# Replacing residues in a minibinder for ThiS

The target was the sulfur carrier protein ThiS from Chlorobiaceae.

Target sequence: MICITLNGEKREFPSGSSVADLLKLECAALQKVAVVVNENIVRADERASVMLQDNDQVEILVFAGGG

Starting binder: DRLIERQRRLAELLRRRGPPDARVYRTKDGGVVFMPPEARDNPKAYFENITEEQRDIYRRAIAEFLGRLSERTLSELVDLHIEGAKNADPDYIQ

Here is the predicted structure of the unmutated complex.
């Protein structure tokens, strides 16, 4: 299990969870989002390959330009 | 829903720094645009003519909303918002 901060709240996820895995749980399928992990924007084409780490700071925003 | 309700705070922060009537608008494709009501009729024209001062207002509001981010990341977030807003279908903004 890893512990991250998601939108200002502590959350736990299985070790080896990707940003894509996180979004499946947190977002409706049609929401356009921007995702920031530790001050870096993680774009849609890299979300499945970017793994969450313990103590990561993650922000999810609904933006017209998300994705 | 819950993500969008959280983001109403960002509209409030924009109102403090810039246009006093900034609002949250939903787009048909699942996004959100932060802009004053006068921009709603033609968001593309509004954001194509946005000044660097106005861009900085968005950066400062986002920085207060999210906490410490680099100026590069703040600028990238503002650019994402602007580009999405330019492509939004104005007939379906609410």
């Amino acid at each position: 299990m890893i512990c991250i901060t998601l939108n200002g709240e502590k959350r736990e996820f299985p070790s080896g969870s990707s940003v894509a895995d996180l979004l499946k749980l947190e977002c409706a399928a049609l929401q356009k989002v921007a995702v920031v992990v530790n001050e870096n924007i993680v774009r849609a084409d890299e979300r499945a390959s970017v793994m969450l780490q313990d103590n990561d700071q993650v922000e999810i925003l609904v933006f017209a330009g998300g994705g | 829903d819950r993500l969008i309700e959280r983001q109403r705070r960002l509209a409030e922060l924009l109102r403090r720094r810039g246009p006093p009537d900034a609002r949250v608008y939903r787009t048909k494709d699942g996004g959100v645009v932060f802009m004053p009501p006068e921009a709603r009729d033609n968001p593309k024209a509004y954001f194509e003519n946005i000044t660097e001062e106005q861009r900085d207002i968005y950066r400062r509001a986002i920085a207060e909303f999210l906490g410490r981010l680099s100026e590069r990341t703040l600028s990238e977030l503002v650019d994402l918002h602007i580009e999405g807003a330019k492509n939004a279908d104005p007939d379906y903004i609410q």

All structures and binding effects described here were predicted by computation, and none was measured.

## Candidate 1

Grafting D to E at position 1, L to V at 3 and R to H at 68 onto the starting design left its predicted grip about the same. In the first helix, the smaller V3 still touched target I60 but traded V62 for C27. H68, in a loop, gained a hydrogen bond to target E59. The starting design remained the current lead.

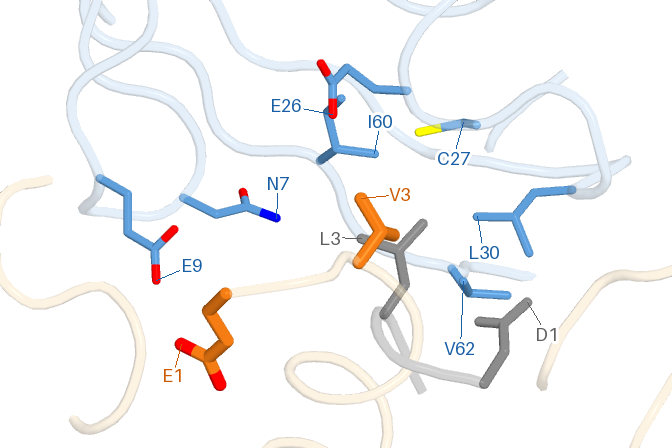
Binder replacements L to V at 3 and D to E at 1 near target C27, I60 and V62, with old side chains gray, new ones orange and target residues blue. The close-ups each come from a single predicted structure, whose polar contacts are dashed; the discussion ignores those that don't recur across predictions.

## Candidate 2

Introducing V to T at position 32, Y to F at 58 and L to M at 69 improved predicted binding. Threonine resembles valine in shape but carries a hydroxyl, and on the binder's second strand it kept the old contacts while adding a hydrogen bond to the backbone of target V62. The flexible M69 reached target V36 as well as E39, while F58 made no steady contact. Either gain may have helped, and all three replacements entered the current lead.

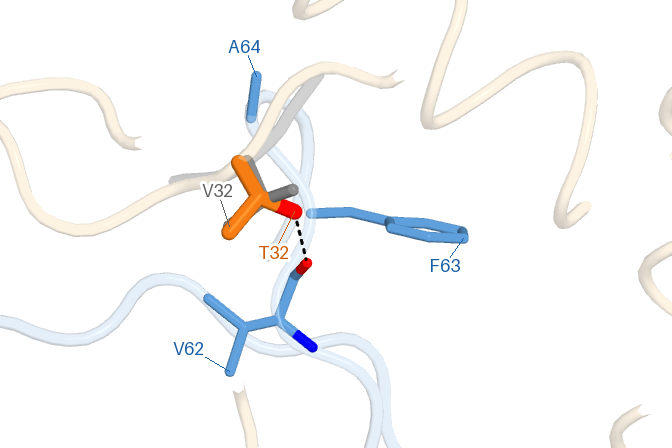
V to T at 32 beside target V62, F63 and A64.

## Candidate 3

D to I at position 29, G to Y at 30, T to I at 32 and L to Y at 66 weakened predicted binding sharply, leaving no reliable model of the complex. Isoleucine could supply neither D29's salt bridge to target K32 nor T32's hydroxyl, which may explain part of the loss. The candidate was dropped.

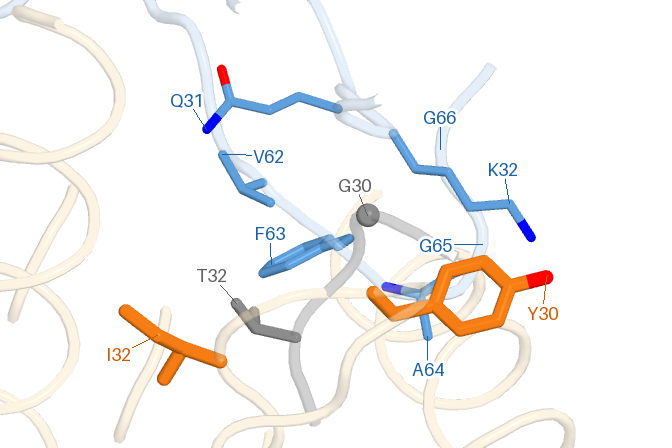
G to Y at 30 and T to I at 32, overlaid on the earlier design's pose near target K32 and V62 to A64.

## Candidate 4

Adding P to M at position 19, D to R at 89 and P to L at 90 tightened the predicted grip. None of these loop positions touched the target steadily before or after, and binder R68 lost a salt bridge to target E39, so the contacts did not explain the gain. This became the current lead.

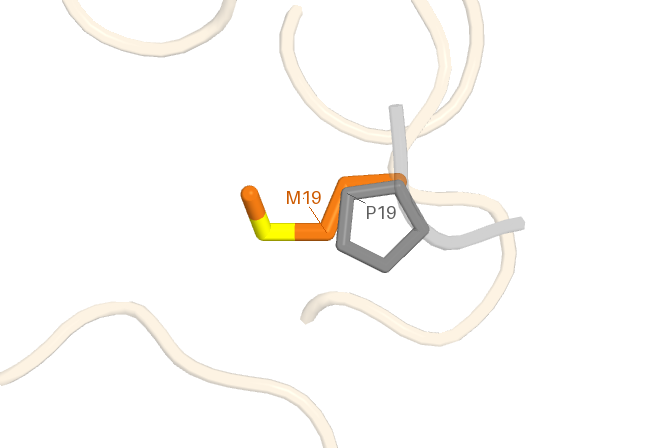
P to M at 19, with no target residue near enough to draw.

## Candidate 5

Introducing D to A at position 1, L to Y at 10, R to E at 68 and R to S at 72 brought a steep decline in predicted binding. A1 lost the hydrogen bond to target Q31, and binder L77 lost contact with target F63. E68 also put a negative charge near target E39, possibly repelling it, though the two hardly met. The current lead stayed.

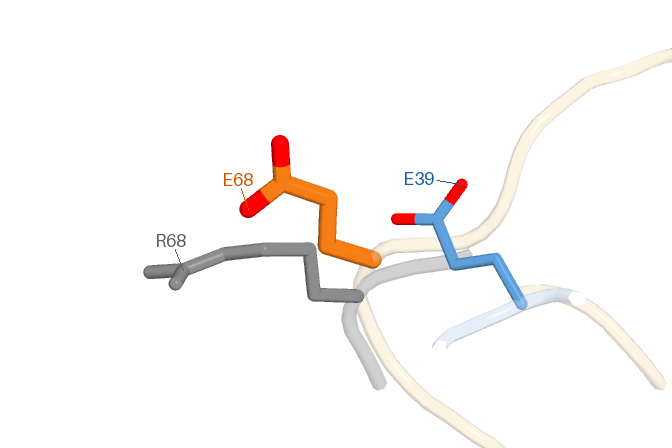
R to E at 68 near target E39.

## Candidate 6

R to K at position 68, L to Y at 77 and A to I at 85 greatly weakened predicted binding, and no dependable pose emerged. L77, in the fourth helix, had nestled against a hydrophobic patch formed by target V36, I41, L61 and F63. Tyrosine's rigid ring and polar tip may have fitted it poorly. Nothing was kept.

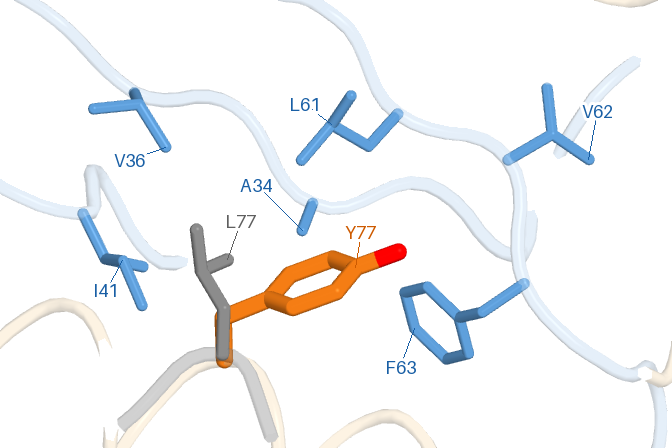
L to Y at 77 among target V36, I41, L61 and F63.

## Candidate 7

Grafting G to D at position 30, E to D at 71 and T to V at 73 onto the current lead left its predicted grip essentially unchanged. D30 preserved the backbone hydrogen bond to target K32. V73 gave up threonine's hydrogen bond to the backbone of target E39, but binder S70 and R72 formed new ones to that residue, perhaps compensating. The replacements were not carried forward.

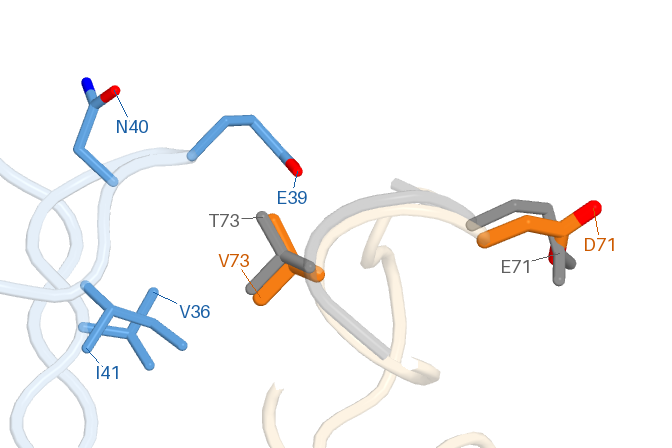
T to V at 73 and E to D at 71 near target V36, E39 and I41.

## Candidate 8

With L to Y at position 66, R to K at 72, L to M at 77 and A to K at 85 came a large drop in predicted binding. The model could not place the binder with confidence. Both leucines had rested on target L61, so replacing them together may have disrupted a shared hydrophobic seat. The current lead was retained.

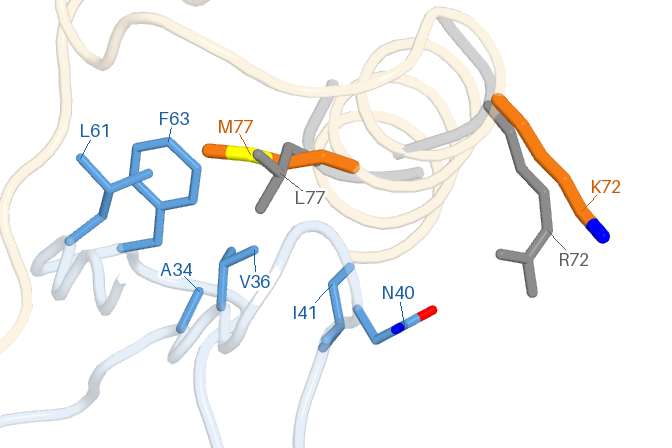
L to M at 77 and R to K at 72, overlaid on the earlier design's pose near target V36, N40, I41, L61 and F63.

## Candidate 9

I to M at position 4, L to E at 10, L to N at 66 and G to N at 84 weakened predicted binding severely, again without a trustworthy pose. I4 had leaned on target V62, and L66 on target E59 and L61. Short, polar asparagine probably covered that surface less well than leucine, although three other changes accompanied it. All were discarded.

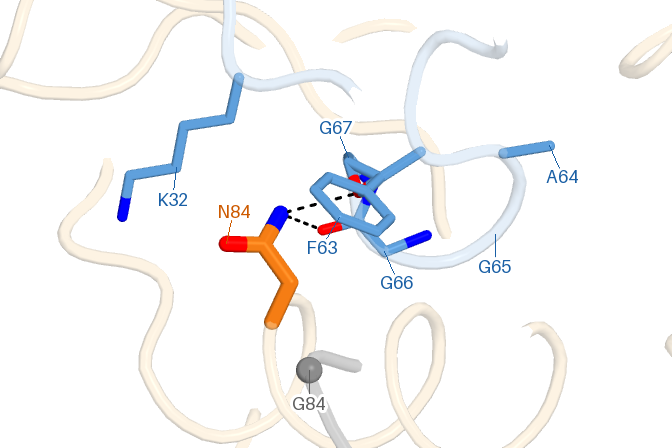
G to N at 84 near target F63, A64 and G65.

## Candidate 10

Placing L to M at position 3, L to Q at 66 and G to A at 84 in the current lead loosened its predicted grip considerably. M3 exchanged target I60 for Q31, and Q66 kept target L61 but lost E59. Binder R6 also lost its salt bridge to E59, and I4 left target V62, suggesting a less secure first helix. The current lead held.

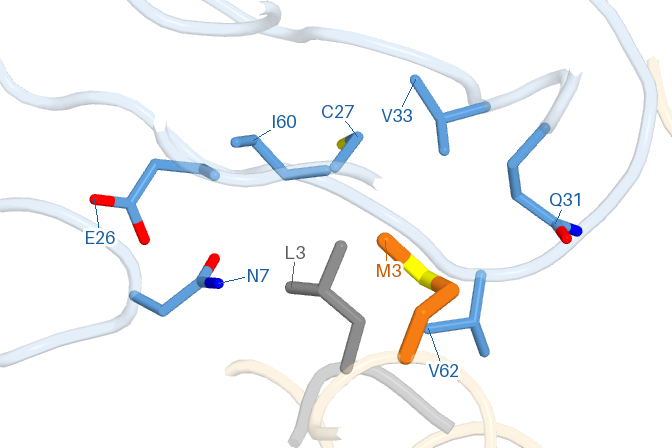
L to M at 3 near target Q31, I60 and V62.

## Candidate 11

Introducing D to E at position 1, F to L at 65 and L to A at 77 caused a marked decline in predicted binding. L65 still met target L61, but alanine's lone methyl only grazed target I41 and F63, probably leaving the hydrophobic patch underfilled. Binder I4 and Q7 also lost their respective packing and hydrogen bond with target V62. The candidate was set aside.

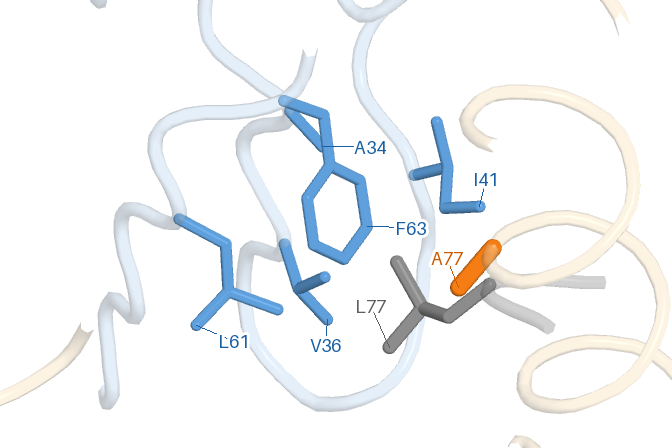
L to A at 77 facing target V36, I41, L61 and F63.

## Candidate 12

R to V at position 6, L to V at 77 and L to M at 80 weakened predicted binding substantially. V6 still touched target N7 but could reproduce neither arginine's hydrogen bond to it nor the salt bridge to target E59. The shorter V77 kept target I41 and F63 while losing V36 and L61. M80's firmer contact with target A34 evidently did not compensate, and the current lead stood.

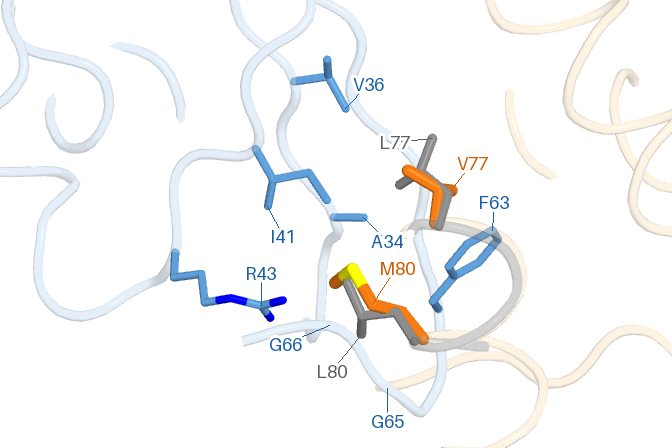
L to V at 77 and L to M at 80 near target A34, V36, I41 and F63.

## Candidate 13

Grafting R to L at position 6, F to I at 65 and T to K at 73 onto the current lead greatly loosened its predicted grip. Leucine, like valine before it, forfeited R6's polar links to target N7 and E59. I65 only brushed target L61, and K73 lost threonine's hold on target E39 and I41. With several sites weakened, no single cause stood out, and nothing was adopted.

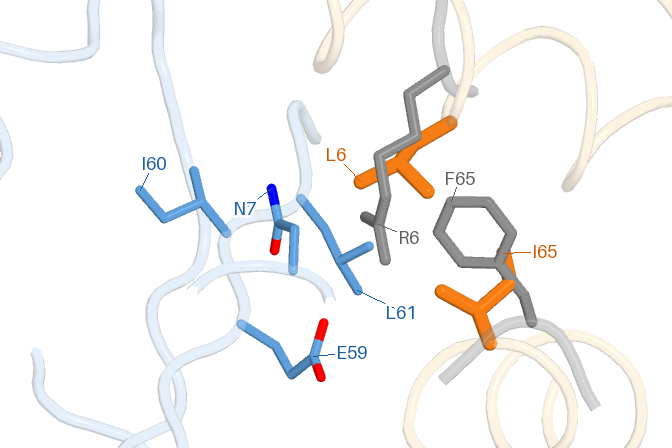
R to L at 6 and F to I at 65 near target N7, E59 and L61.

## Candidate 14

Introducing G to Y at position 31, R to H at 72, L to M at 77 and L to Q at 80 produced a steep fall in predicted binding and no convincing pose. G31 had lain close to target K32 and V62 to A64, where a tyrosine ring may have lacked room. The well-packed L77 was gone too. The current lead remained.

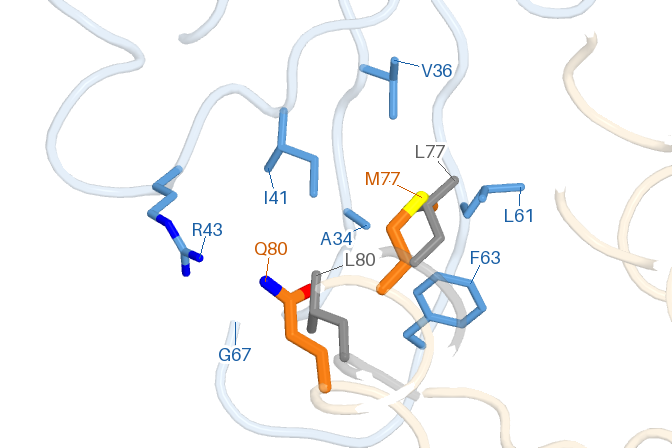
L to M at 77 and L to Q at 80 near target A34, V36, I41 and F63.

## Candidate 15

D to N at position 1, L to I at 14, I to L at 62 and I to Q at 93 improved predicted binding. The new residues made little contact: L62, in the third helix, skimmed target L61 and F63, and N1 lost the hydrogen bond to target Q31. However, binder F58 now met target F63, and R6 gained a hydrogen bond to the backbone of target I60. The benefit may therefore have been indirect. All four replacements joined the current lead.

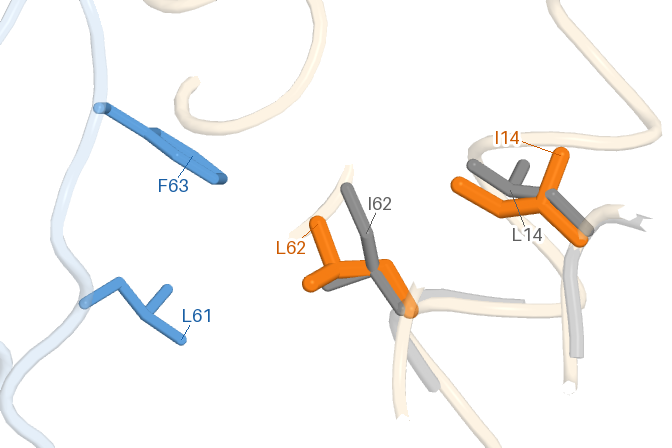
I to L at 62 and L to I at 14 near target L61 and F63.

## Candidate 16

Adding N to E at position 1, F to M at 65, L to Y at 66 and E to I at 76 sharply loosened the predicted grip. Y66 and I76 kept their predecessors' contacts, but M65 no longer held target L61, suggesting that phenylalanine's broad ring suited that spot better. Binder I4 also slipped off target V62. The candidate was not kept.

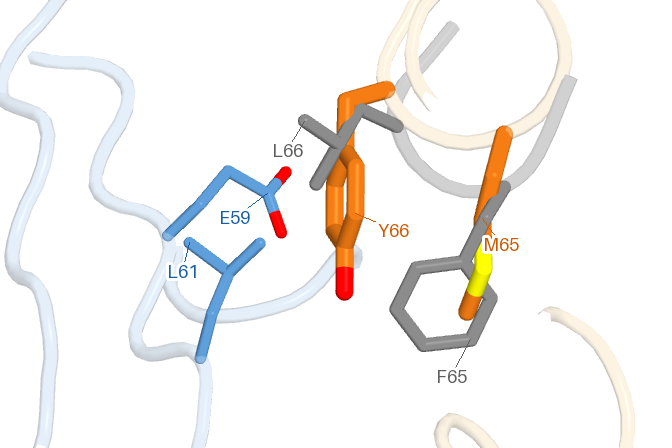
L to Y at 66 and F to M at 65 beside target E59 and L61.

## The resulting design

Candidate 15 was the best overall, combining its own replacements with those of candidates 2 and 4. Its modelled interface was confident, and its predicted binding was far better than the starting design's.

Final binder: NRLIERQRRLAELIRRRGMPDARVYRTKDGGTVFMPPEARDNPKAYFENITEEQRDIFRRALAEFLGRMSERTLSELVDLHIEGAKNARLDYQQ

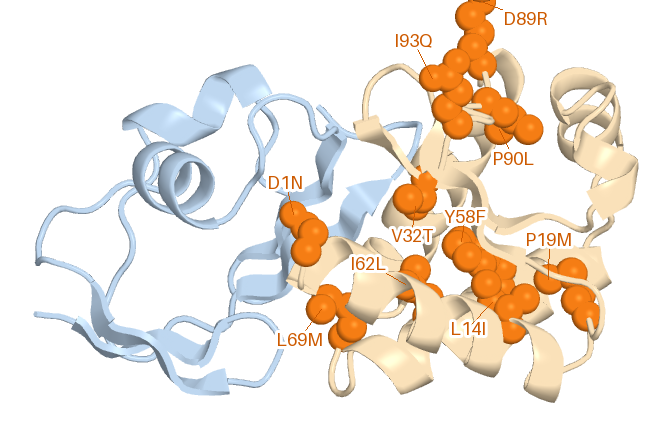
The final complex, with the target pale blue, the binder pale orange and side chains that differ from the start as orange spheres.

## What ThiS wants from a binder

The predictions favored hydrophobic cover over target V36, I41 and I60 to F63. Binder L77 sat centrally, with F65 and L66 on target L61, L3 and I4 on target V62, F34, F58 and H81 on target F63, and M69 reaching target V36.

Around that core, they favored well-placed polar groups: binder R6 for target N7 and E59, and Q7 and T32 for the backbone of target V62. Backbone hydrogen bonds from binder positions 30 and 32 to target K32 and A64 held the strand in place. Small side chains suited position 73, where threonine and valine both appeared acceptable.

The predictions argued against resizing L77, replacing F65 or L66, making position 6 hydrophobic, or putting bulky rings at 30 and 31. Every candidate that did so fared far worse, although each carried several replacements, so these preferences remain inferences.